Point mutations in a minibinder against a DUF2383 domain

The target was a DUF2383 domain-containing protein from Alcaligenaceae. Its binding site was a largely helical surface on which hydrophobic side chains lay among polar and charged ones. The binder was a minibinder of 87 residues. No experimental measurements were used, and all structures and binding effects were computational predictions.

Target sequence: MNANDHRLVMTELDALKQQVVSTIQKFEAAGLTAMLKDDYVALHTLEHRIMEMHHAHACAVETEHLHGVAVHEPD

Starting binder sequence: MKITKEDLEELKKEAEEFIKKNKLSDEEAKKLRDRVEAAEELAEFANDDEGKPKKFSPKFQEAAKRPGSGLIVAVMQIQLKKILEKQ

Structure prediction before any mutation:
């Protein structure tokens, strides 16, 4: 996976994170945090997992820049 | 990013495959299908840009009381899998 592939994944992870955060906020505003407690907790866990994946891809971009020109790597 | 009909159909497909693979009883299968339907209703709530209050069906409320993994997170994990597989 090259740096451009990592950036594309990061963009999509950001879009999913925005949906997760928006859903958390809707749960809080609608008073659903008790009725849907399992989903509420799982949404927070998913947000953190997405942030960790985003960070890992950002580090991969940094590593590619340290080795010069970004190189596409097939999956 | 919004939850699409395609994401929900994939969740349904995964549930039916799980039922067959694990040979779930009719009662167990009904519980899983009810959870998928609850996830569909919750996805409509999550997709609503206007933030309008939503009255959830009695069937949703019954499925939501059951302990287990999150209803909406199962769909969002399908979305995450798709993102990671696009390479």
């Amino acid at each position: 996976m090259n740096a451009n592939d990592h950036r594309l994944v990061m963009t999509e992870l950001d879009a999913l994170k925005q949906q997760v955060v928006s859903t958390i906020q809707k749960f809080e505003a609608a008073g659903l945090t008790a009725m849907l407690k399992d989903d509420y907790v799982a949404l927070h866990t998913l947000e953190h997992r997405i942030m960790e994946m985003h960070h890992a891809h950002a580090c991969a971009v940094e590593t590619e820049h340290l080795h010069g020109v970004a190189v596409h790597e097939p999956d | 990013m919004k939850i699409t009909k395609e994401d929900l159909e994939e969740l349904k497909k995964e549930a039916e495959e799980f039922i067959k693979k694990n040979k779930l009883s009719d009662e167990e299968a009904k519980k899983l299908r009810d959870r998928v339907e609850a996830a569909e209703e919750l996805a409509e709530f999550a997709n609503d840009d206007e933030g309008k209050p939503k009255k959830f069906s009695p069937k949703f409320q019954e499925a939501a009381k059951r302990p287990g993994s999150g209803l909406i997170v199962a769909v969002m994990q399908i979305q995450l899998k798709k993102i990671l597989e696009k390479q």

In the starting model, the binder's fourth helix lay across target residues including Leu16, Leu43, Leu46 and Met53, while its second and third helices and a connecting loop covered target Phe27, Leu32 and Leu36. A script chose the mutations. Each was made on the baseline, the best design so far, and compared with it.

The first variant changed binder leucine 80 to isoleucine. The leucine, in the fourth helix, packed against target Leu16 and Met53. According to the prediction, the variant bound far more weakly than the baseline. Isoleucine kept those partners and added target Leu46, and binder Asn47 gained a hydrogen bond to target Gln19, but binder Leu84 lost target Met53. Branching next to the backbone may have altered how the helix sat.

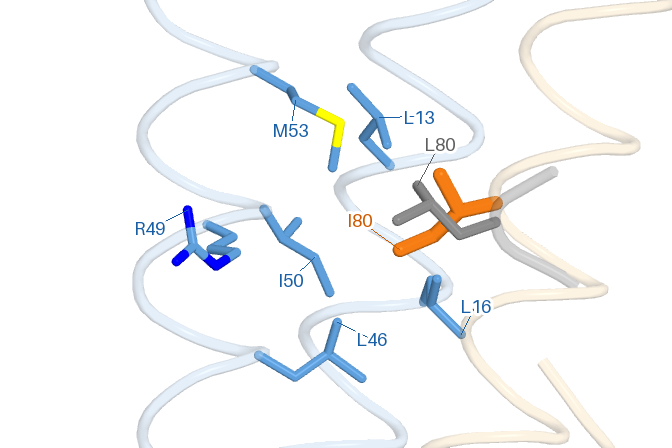
Leucine 80 to isoleucine near target Leu16, Leu46 and Met53, with the old side chain gray, the new one orange and target residues blue. Throughout, dashed lines are the polar contacts of just the one model drawn; only those that persist from model to model count as bonds in the text.

Binder isoleucine 72 to tyrosine altered a residue early in the same helix, which packed on target Asp39 and Leu43 and hydrogen-bonded to Asp39 through its backbone. Set against the baseline, the variant had much weaker predicted binding. It could not be placed reliably on the target, so its contacts were unknown. An aromatic ring was possibly a poor fit for the space.

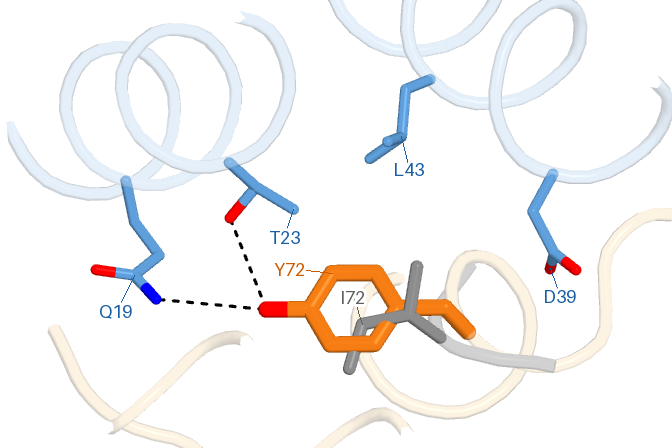
Isoleucine 72 to tyrosine, with target Gln19, Thr23, Asp39 and Leu43.

At the binder's N-terminus, methionine 1 to threonine replaced a side chain resting on target Ala15 and Leu16. Taken alone, this mutation was expected to loosen binding. Threonine lost that packing and formed a backbone hydrogen bond to target Gln19, while binder Leu71 gained contact with target Asp39. These additions apparently did not make up for a long nonpolar side chain.

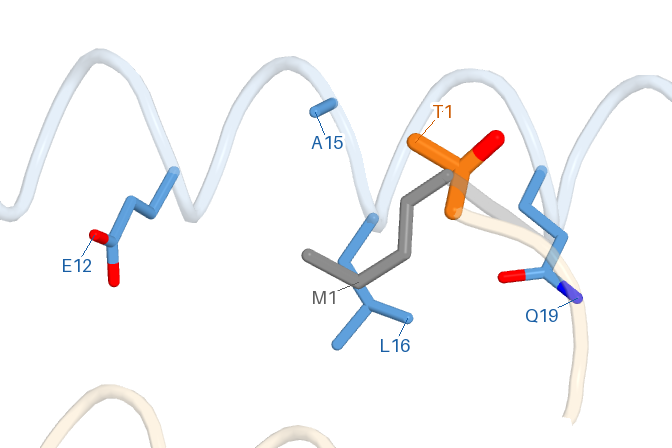
Methionine 1 to threonine, with target Glu12, Ala15, Leu16 and Gln19.

Binder proline 67 to histidine changed a loop residue that only grazed target Asp38. On this prediction, the mutation made binding weaker. Histidine found no lasting partner. Binder Gly68 lost its backbone hydrogen bond to target Asp38, and binder Gly70 gained one to target Asp39. Proline restricts the backbone, and may have held this loop in a useful shape.

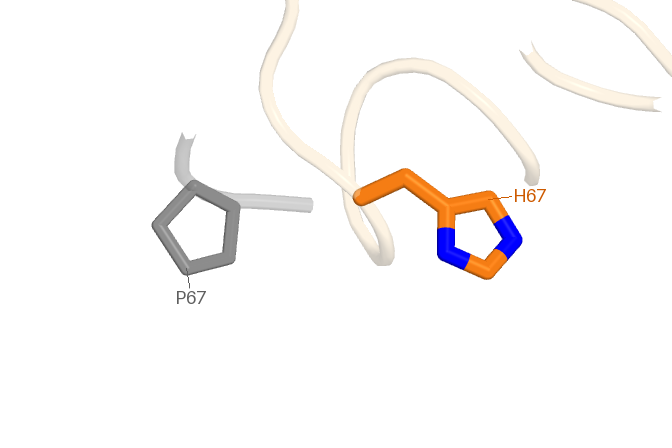
Proline 67 to histidine, with the old binder laid onto the new pose and no target residue close enough to draw.

Binder isoleucine 83 to leucine was made late in the fourth helix, where isoleucine packed against target Glu12, Leu13 and Leu16. The mutation badly hurt predicted binding, and the variant had no dependable modelled position. Because these residues are isomers, the result suggested that side-chain shape mattered here, beyond size and hydrophobicity.

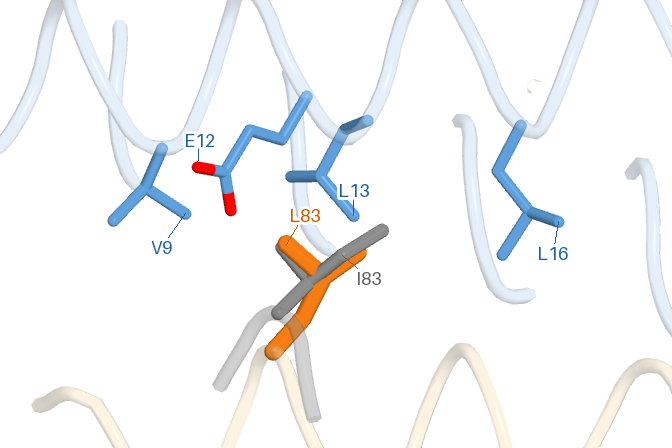
Isoleucine 83 to leucine, with target Val9, Glu12, Leu13 and Leu16.

In the binder's third helix, alanine 64 to aspartate replaced a residue in marginal contact with target Met35 and Leu36. The prediction put the variant far below the baseline, and its placement on the target was uncertain. A charge beside these nonpolar residues would probably lose water without gaining a partner, and aspartate also favors helices less than alanine.

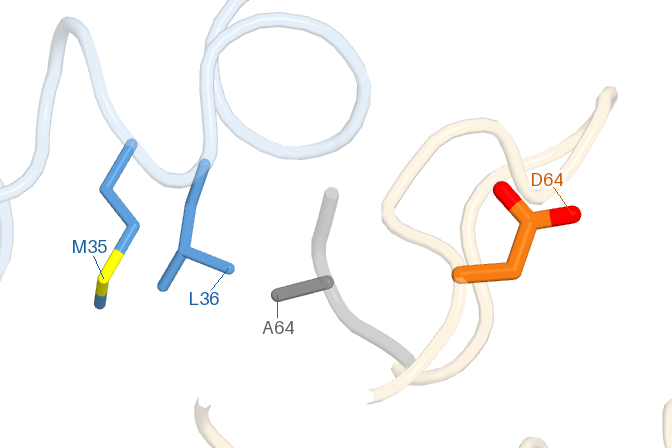
Alanine 64 to aspartate, with the variant laid onto the earlier design's pose beside target Met35 and Leu36.

Binder aspartate 48 to asparagine removed the charge from a loop residue whose backbone hydrogen-bonded to target Lys26. Variant and baseline were predicted to bind about equally, and the baseline was retained. The backbone bond persisted, and binder Gln79 gained a hydrogen bond to target Gln19. The charge seemed dispensable, consistent with a contact made through the main chain.

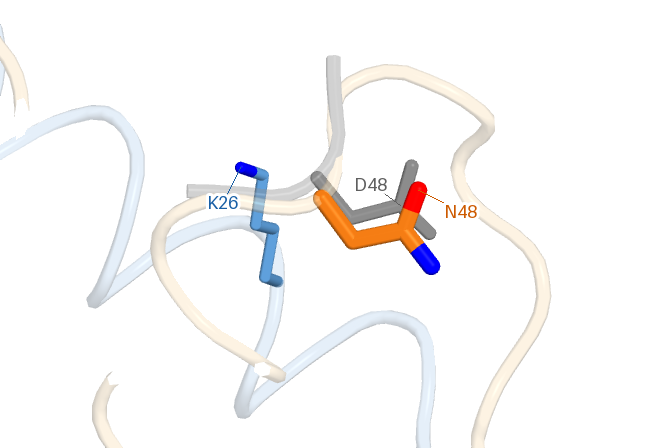
Aspartate 48 to asparagine, with target Lys26.

Binder leucine 71 to methionine changed a fourth-helix residue with a backbone hydrogen bond to target Asp39. By itself, the mutation was expected to tighten binding, and this variant became the baseline. Methionine kept the bond, while target Gln19 gained packing from binder Met1 and a hydrogen bond from binder Gln79. The flexible side chain may have let the helix settle better, although the Gln79 bond had also appeared with asparagine 48 without benefit.

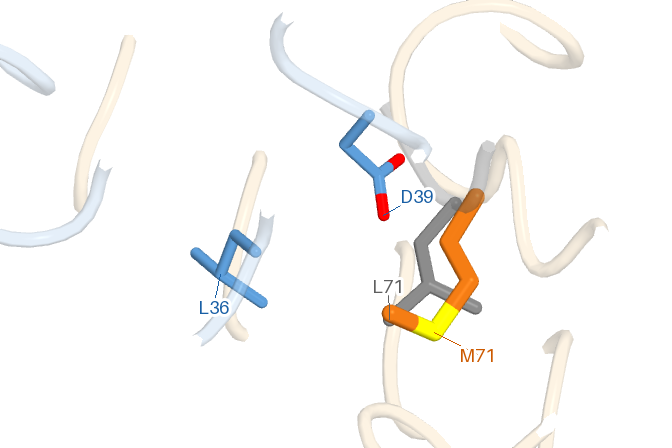
Leucine 71 to methionine, with target Leu36 and Asp39.

With Met71 in place, binder leucine 42 to lysine altered a second-helix residue that packed on target Phe27. In the prediction, this made binding much weaker, and no trustworthy arrangement of the complex emerged. The likely cost was putting a charged group into a hydrophobic contact.

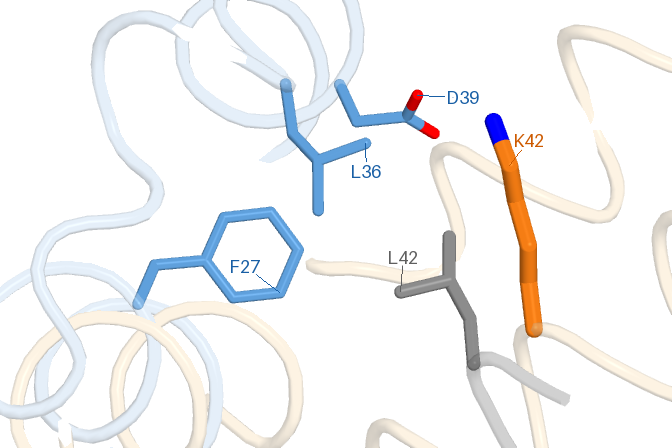
Leucine 42 to lysine, with the variant laid onto the earlier design's pose beside target Phe27, Leu36 and Asp39.

Binder isoleucine 72 to phenylalanine returned to the residue that packed on target Asp39 and Leu43. The mutation hurt predicted binding. The ring kept the backbone bond to Asp39 but packed on target Thr23 instead, and binder Met1 and Gln79 lost their contacts with target Gln19. Together with the tyrosine result, this suggested that a compact aliphatic side chain fitted better than a ring.

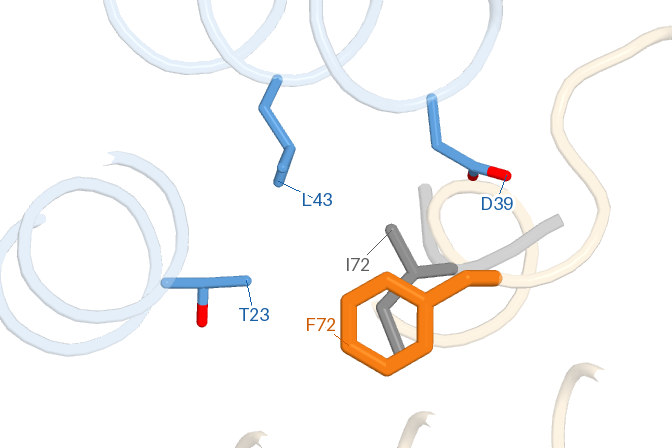
Isoleucine 72 to phenylalanine, with target Thr23, Asp39 and Leu43.

Binder methionine 76 to leucine changed the middle of the fourth helix, where methionine reached target Gln19, Val20, Thr23, Leu43 and Leu46. According to the prediction, the variant bound less well than the baseline. Leucine retained only Leu46, and binder Met1 and Gln79 again lost target Gln19. The shorter, branched side chain probably could not span the space between the target helices.

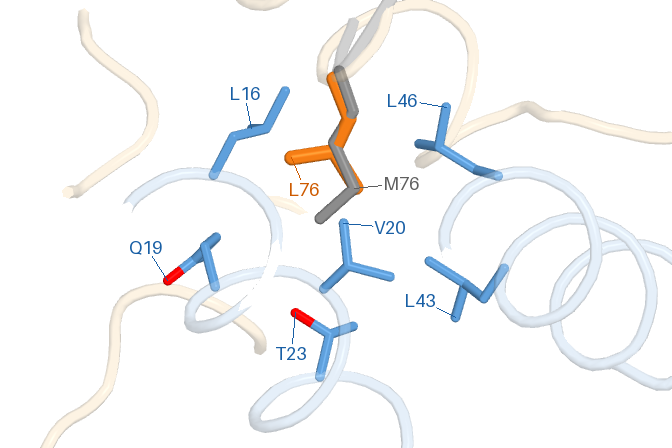
Methionine 76 to leucine, with target Leu16, Gln19, Val20, Thr23, Leu43 and Leu46.

Binder asparagine 47 to alanine trimmed a second-helix residue that just brushed target Lys26. Of variant and baseline, the variant was the weaker predicted binder. Alanine brushed Lys26 too, so local contacts did not explain the result. Elsewhere, binder Met1 lost target Gln19, binder Ile72 lost its packing on target Asp39, and the salt bridge from binder Lys86 to target Glu12 disappeared.

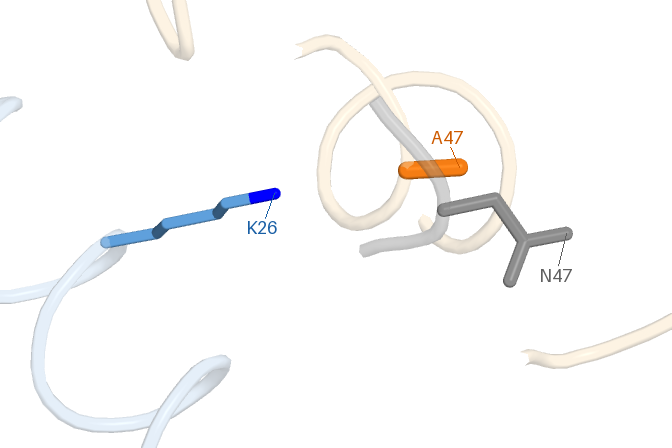
Asparagine 47 to alanine, with target Lys26.

Binder alanine 46 to valine enlarged the adjacent residue, whose backbone hydrogen-bonded to target Lys26. This mutation alone was expected to strengthen binding, and it joined Met71 in the baseline. Valine preserved the bond and added packing on target Thr23. Its methyl groups probably filled space that alanine had left open.

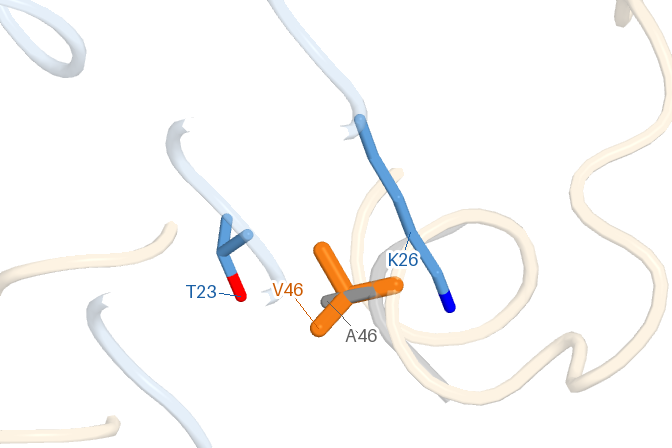
Alanine 46 to valine, with target Thr23 and Lys26.

Binder isoleucine 83 to tyrosine placed a ring where isoleucine met target Glu12, Leu13 and Leu16. On this prediction, binding became far weaker. Tyrosine packed only on Glu12. Binder Met1 also lost target Ala15, and the Gln79 hydrogen bond and Lys86 salt bridge to the target broke. As with leucine, a mismatch in shape was a plausible cause.

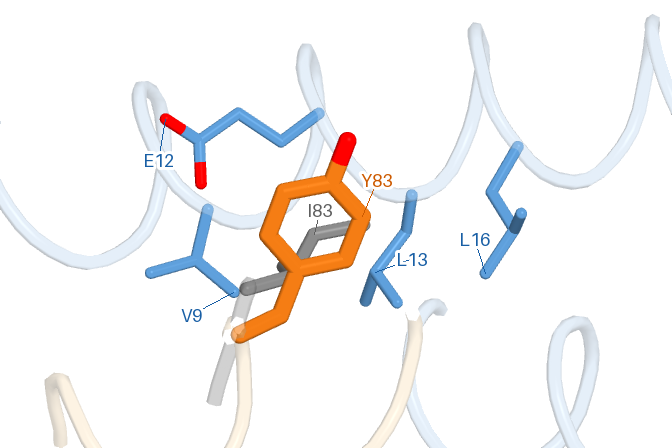
Isoleucine 83 to tyrosine, with target Val9, Glu12, Leu13 and Leu16.

Binder phenylalanine 45 to alanine removed a second-helix ring that lay against target Lys26, Phe27 and Leu32. The mutation greatly reduced predicted binding. Alanine made no persistent contact with the target and no other contacts changed, which pointed to the lost hydrophobic packing as the cause.

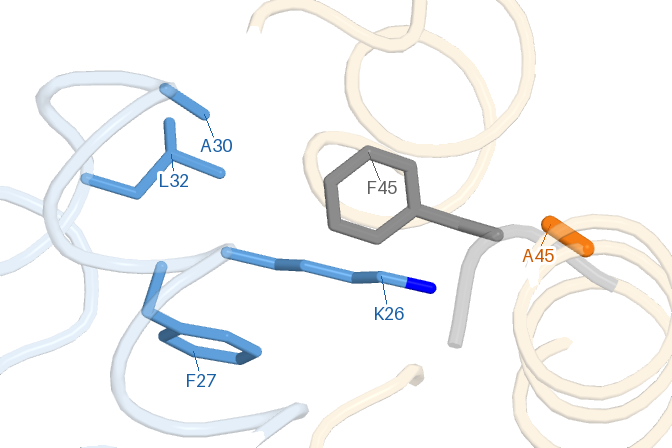
Phenylalanine 45 to alanine, with target Lys26, Phe27, Ala30 and Leu32.

Binder leucine 80 to tryptophan enlarged the side chain facing target Leu16 and Met53. The prediction placed the variant below the baseline. Tryptophan kept both partners and also reached target Leu13, Leu46, Arg49 and Ile50, while binder Gln87 gained target His57. The wider contact did not explain the decline. Here, as with isoleucine, leucine's closeness of fit may have mattered more than touching additional residues.

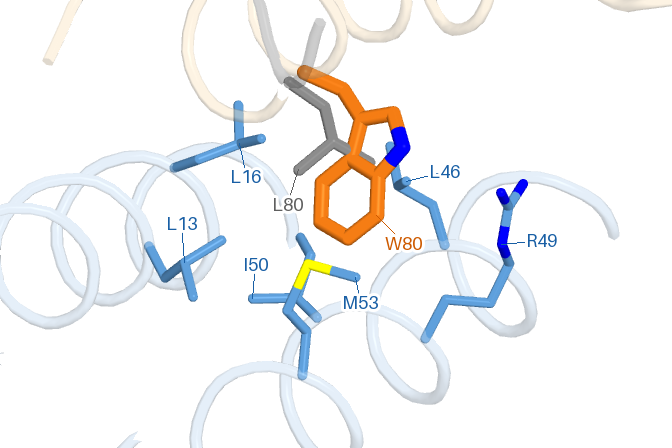
Leucine 80 to tryptophan, with target Leu13, Leu16, Leu46, Arg49, Ile50 and Met53.

Binder isoleucine 83 to glutamine introduced a polar side chain opposite target Glu12, Leu13 and Leu16. Relative to the baseline, predicted binding was much weaker. Glutamine packed only on Glu12, and binder Met1, Gln79 and Lys86 lost the same contacts as with tyrosine. All the replacements tried here suggested a need for isoleucine's particular nonpolar shape.

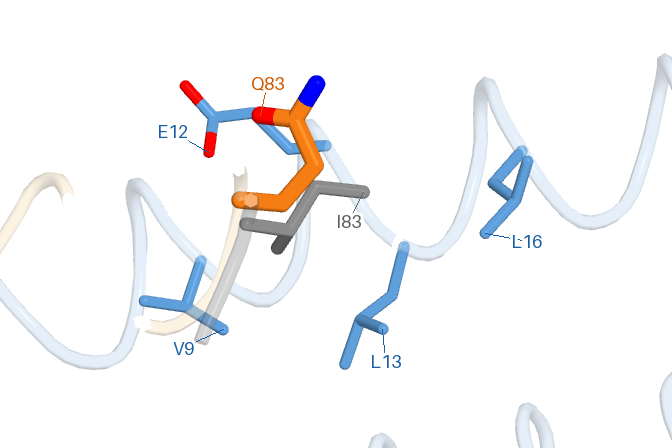
Isoleucine 83 to glutamine, with target Val9, Glu12, Leu13 and Leu16.

Binder phenylalanine 56 to histidine exchanged a loop ring that packed on target Leu32 and Met35. On its own, the mutation was expected to weaken binding. Histidine only skimmed those residues, and binder Ile72 lost target Leu43, although binder Pro53 gained target Ala30. The smaller, more polar ring probably covered this hydrophobic patch less well.

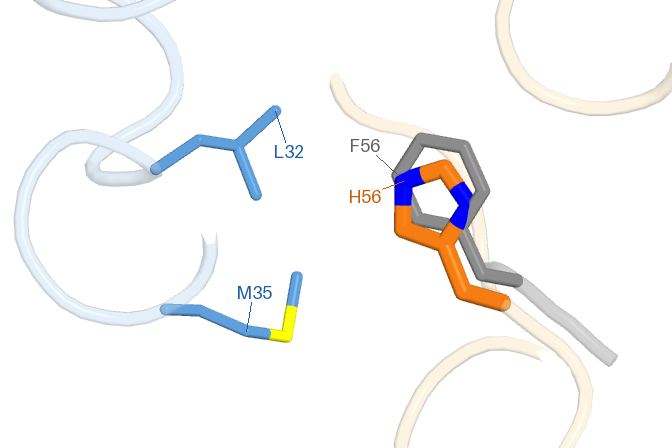
Phenylalanine 56 to histidine, with target Leu32 and Met35.

The best design overall carried leucine 71 to methionine and alanine 46 to valine. It was predicted to bind far better than the starting design, and its interface was modelled with confidence.

Final binder sequence: MKITKEDLEELKKEAEEFIKKNKLSDEEAKKLRDRVEAAEELAEFVNDDEGKPKKFSPKFQEAAKRPGSGMIVAVMQIQLKKILEKQ

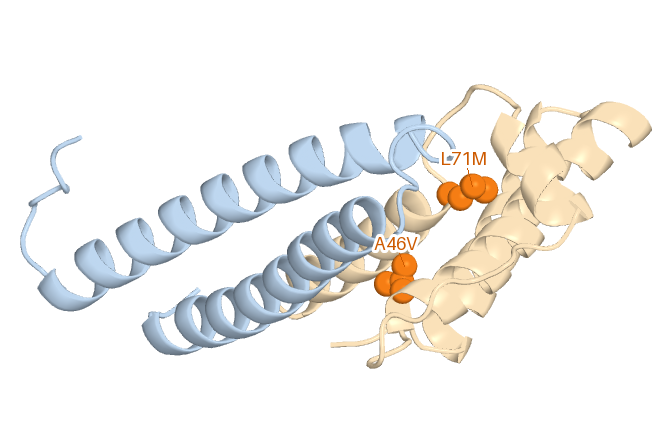
The final complex, with the target pale blue, the binder pale orange and the side chains that differ from the start as orange spheres.

Overall, the predictions favored closely fitted hydrophobic side chains in two regions. Along the binder's fourth helix, these were compact Ile72 against target Leu43, long, flexible Met76 between the target helices, Leu80 against target Leu16 and Met53, and Ile83 against target Leu13 and Leu16, with binder Met1 covering target Ala15 and Leu16 alongside. In the second region, binder Leu42 and the rings of Phe45 and Phe56 covered the patch formed by target Phe27, Leu32, Met35 and Leu36. Valine was preferred to alanine at binder position 46, beside target Thr23, and methionine to leucine at position 71.

Binder backbone hydrogen bonds to target Lys26, Asp38 and Asp39 and a salt bridge from binder Lys86 to target Glu12 accompanied this packing. The predictions favored keeping binder Asn47 and Pro67 despite their slight contact, and accepted either aspartate or asparagine at position 48. They disfavored charges at binder positions 42 and 64, smaller or more polar residues at 1, 45 and 56, aromatic rings at 72, 80 and 83, and even conservative hydrophobic exchanges at 76, 80 and 83.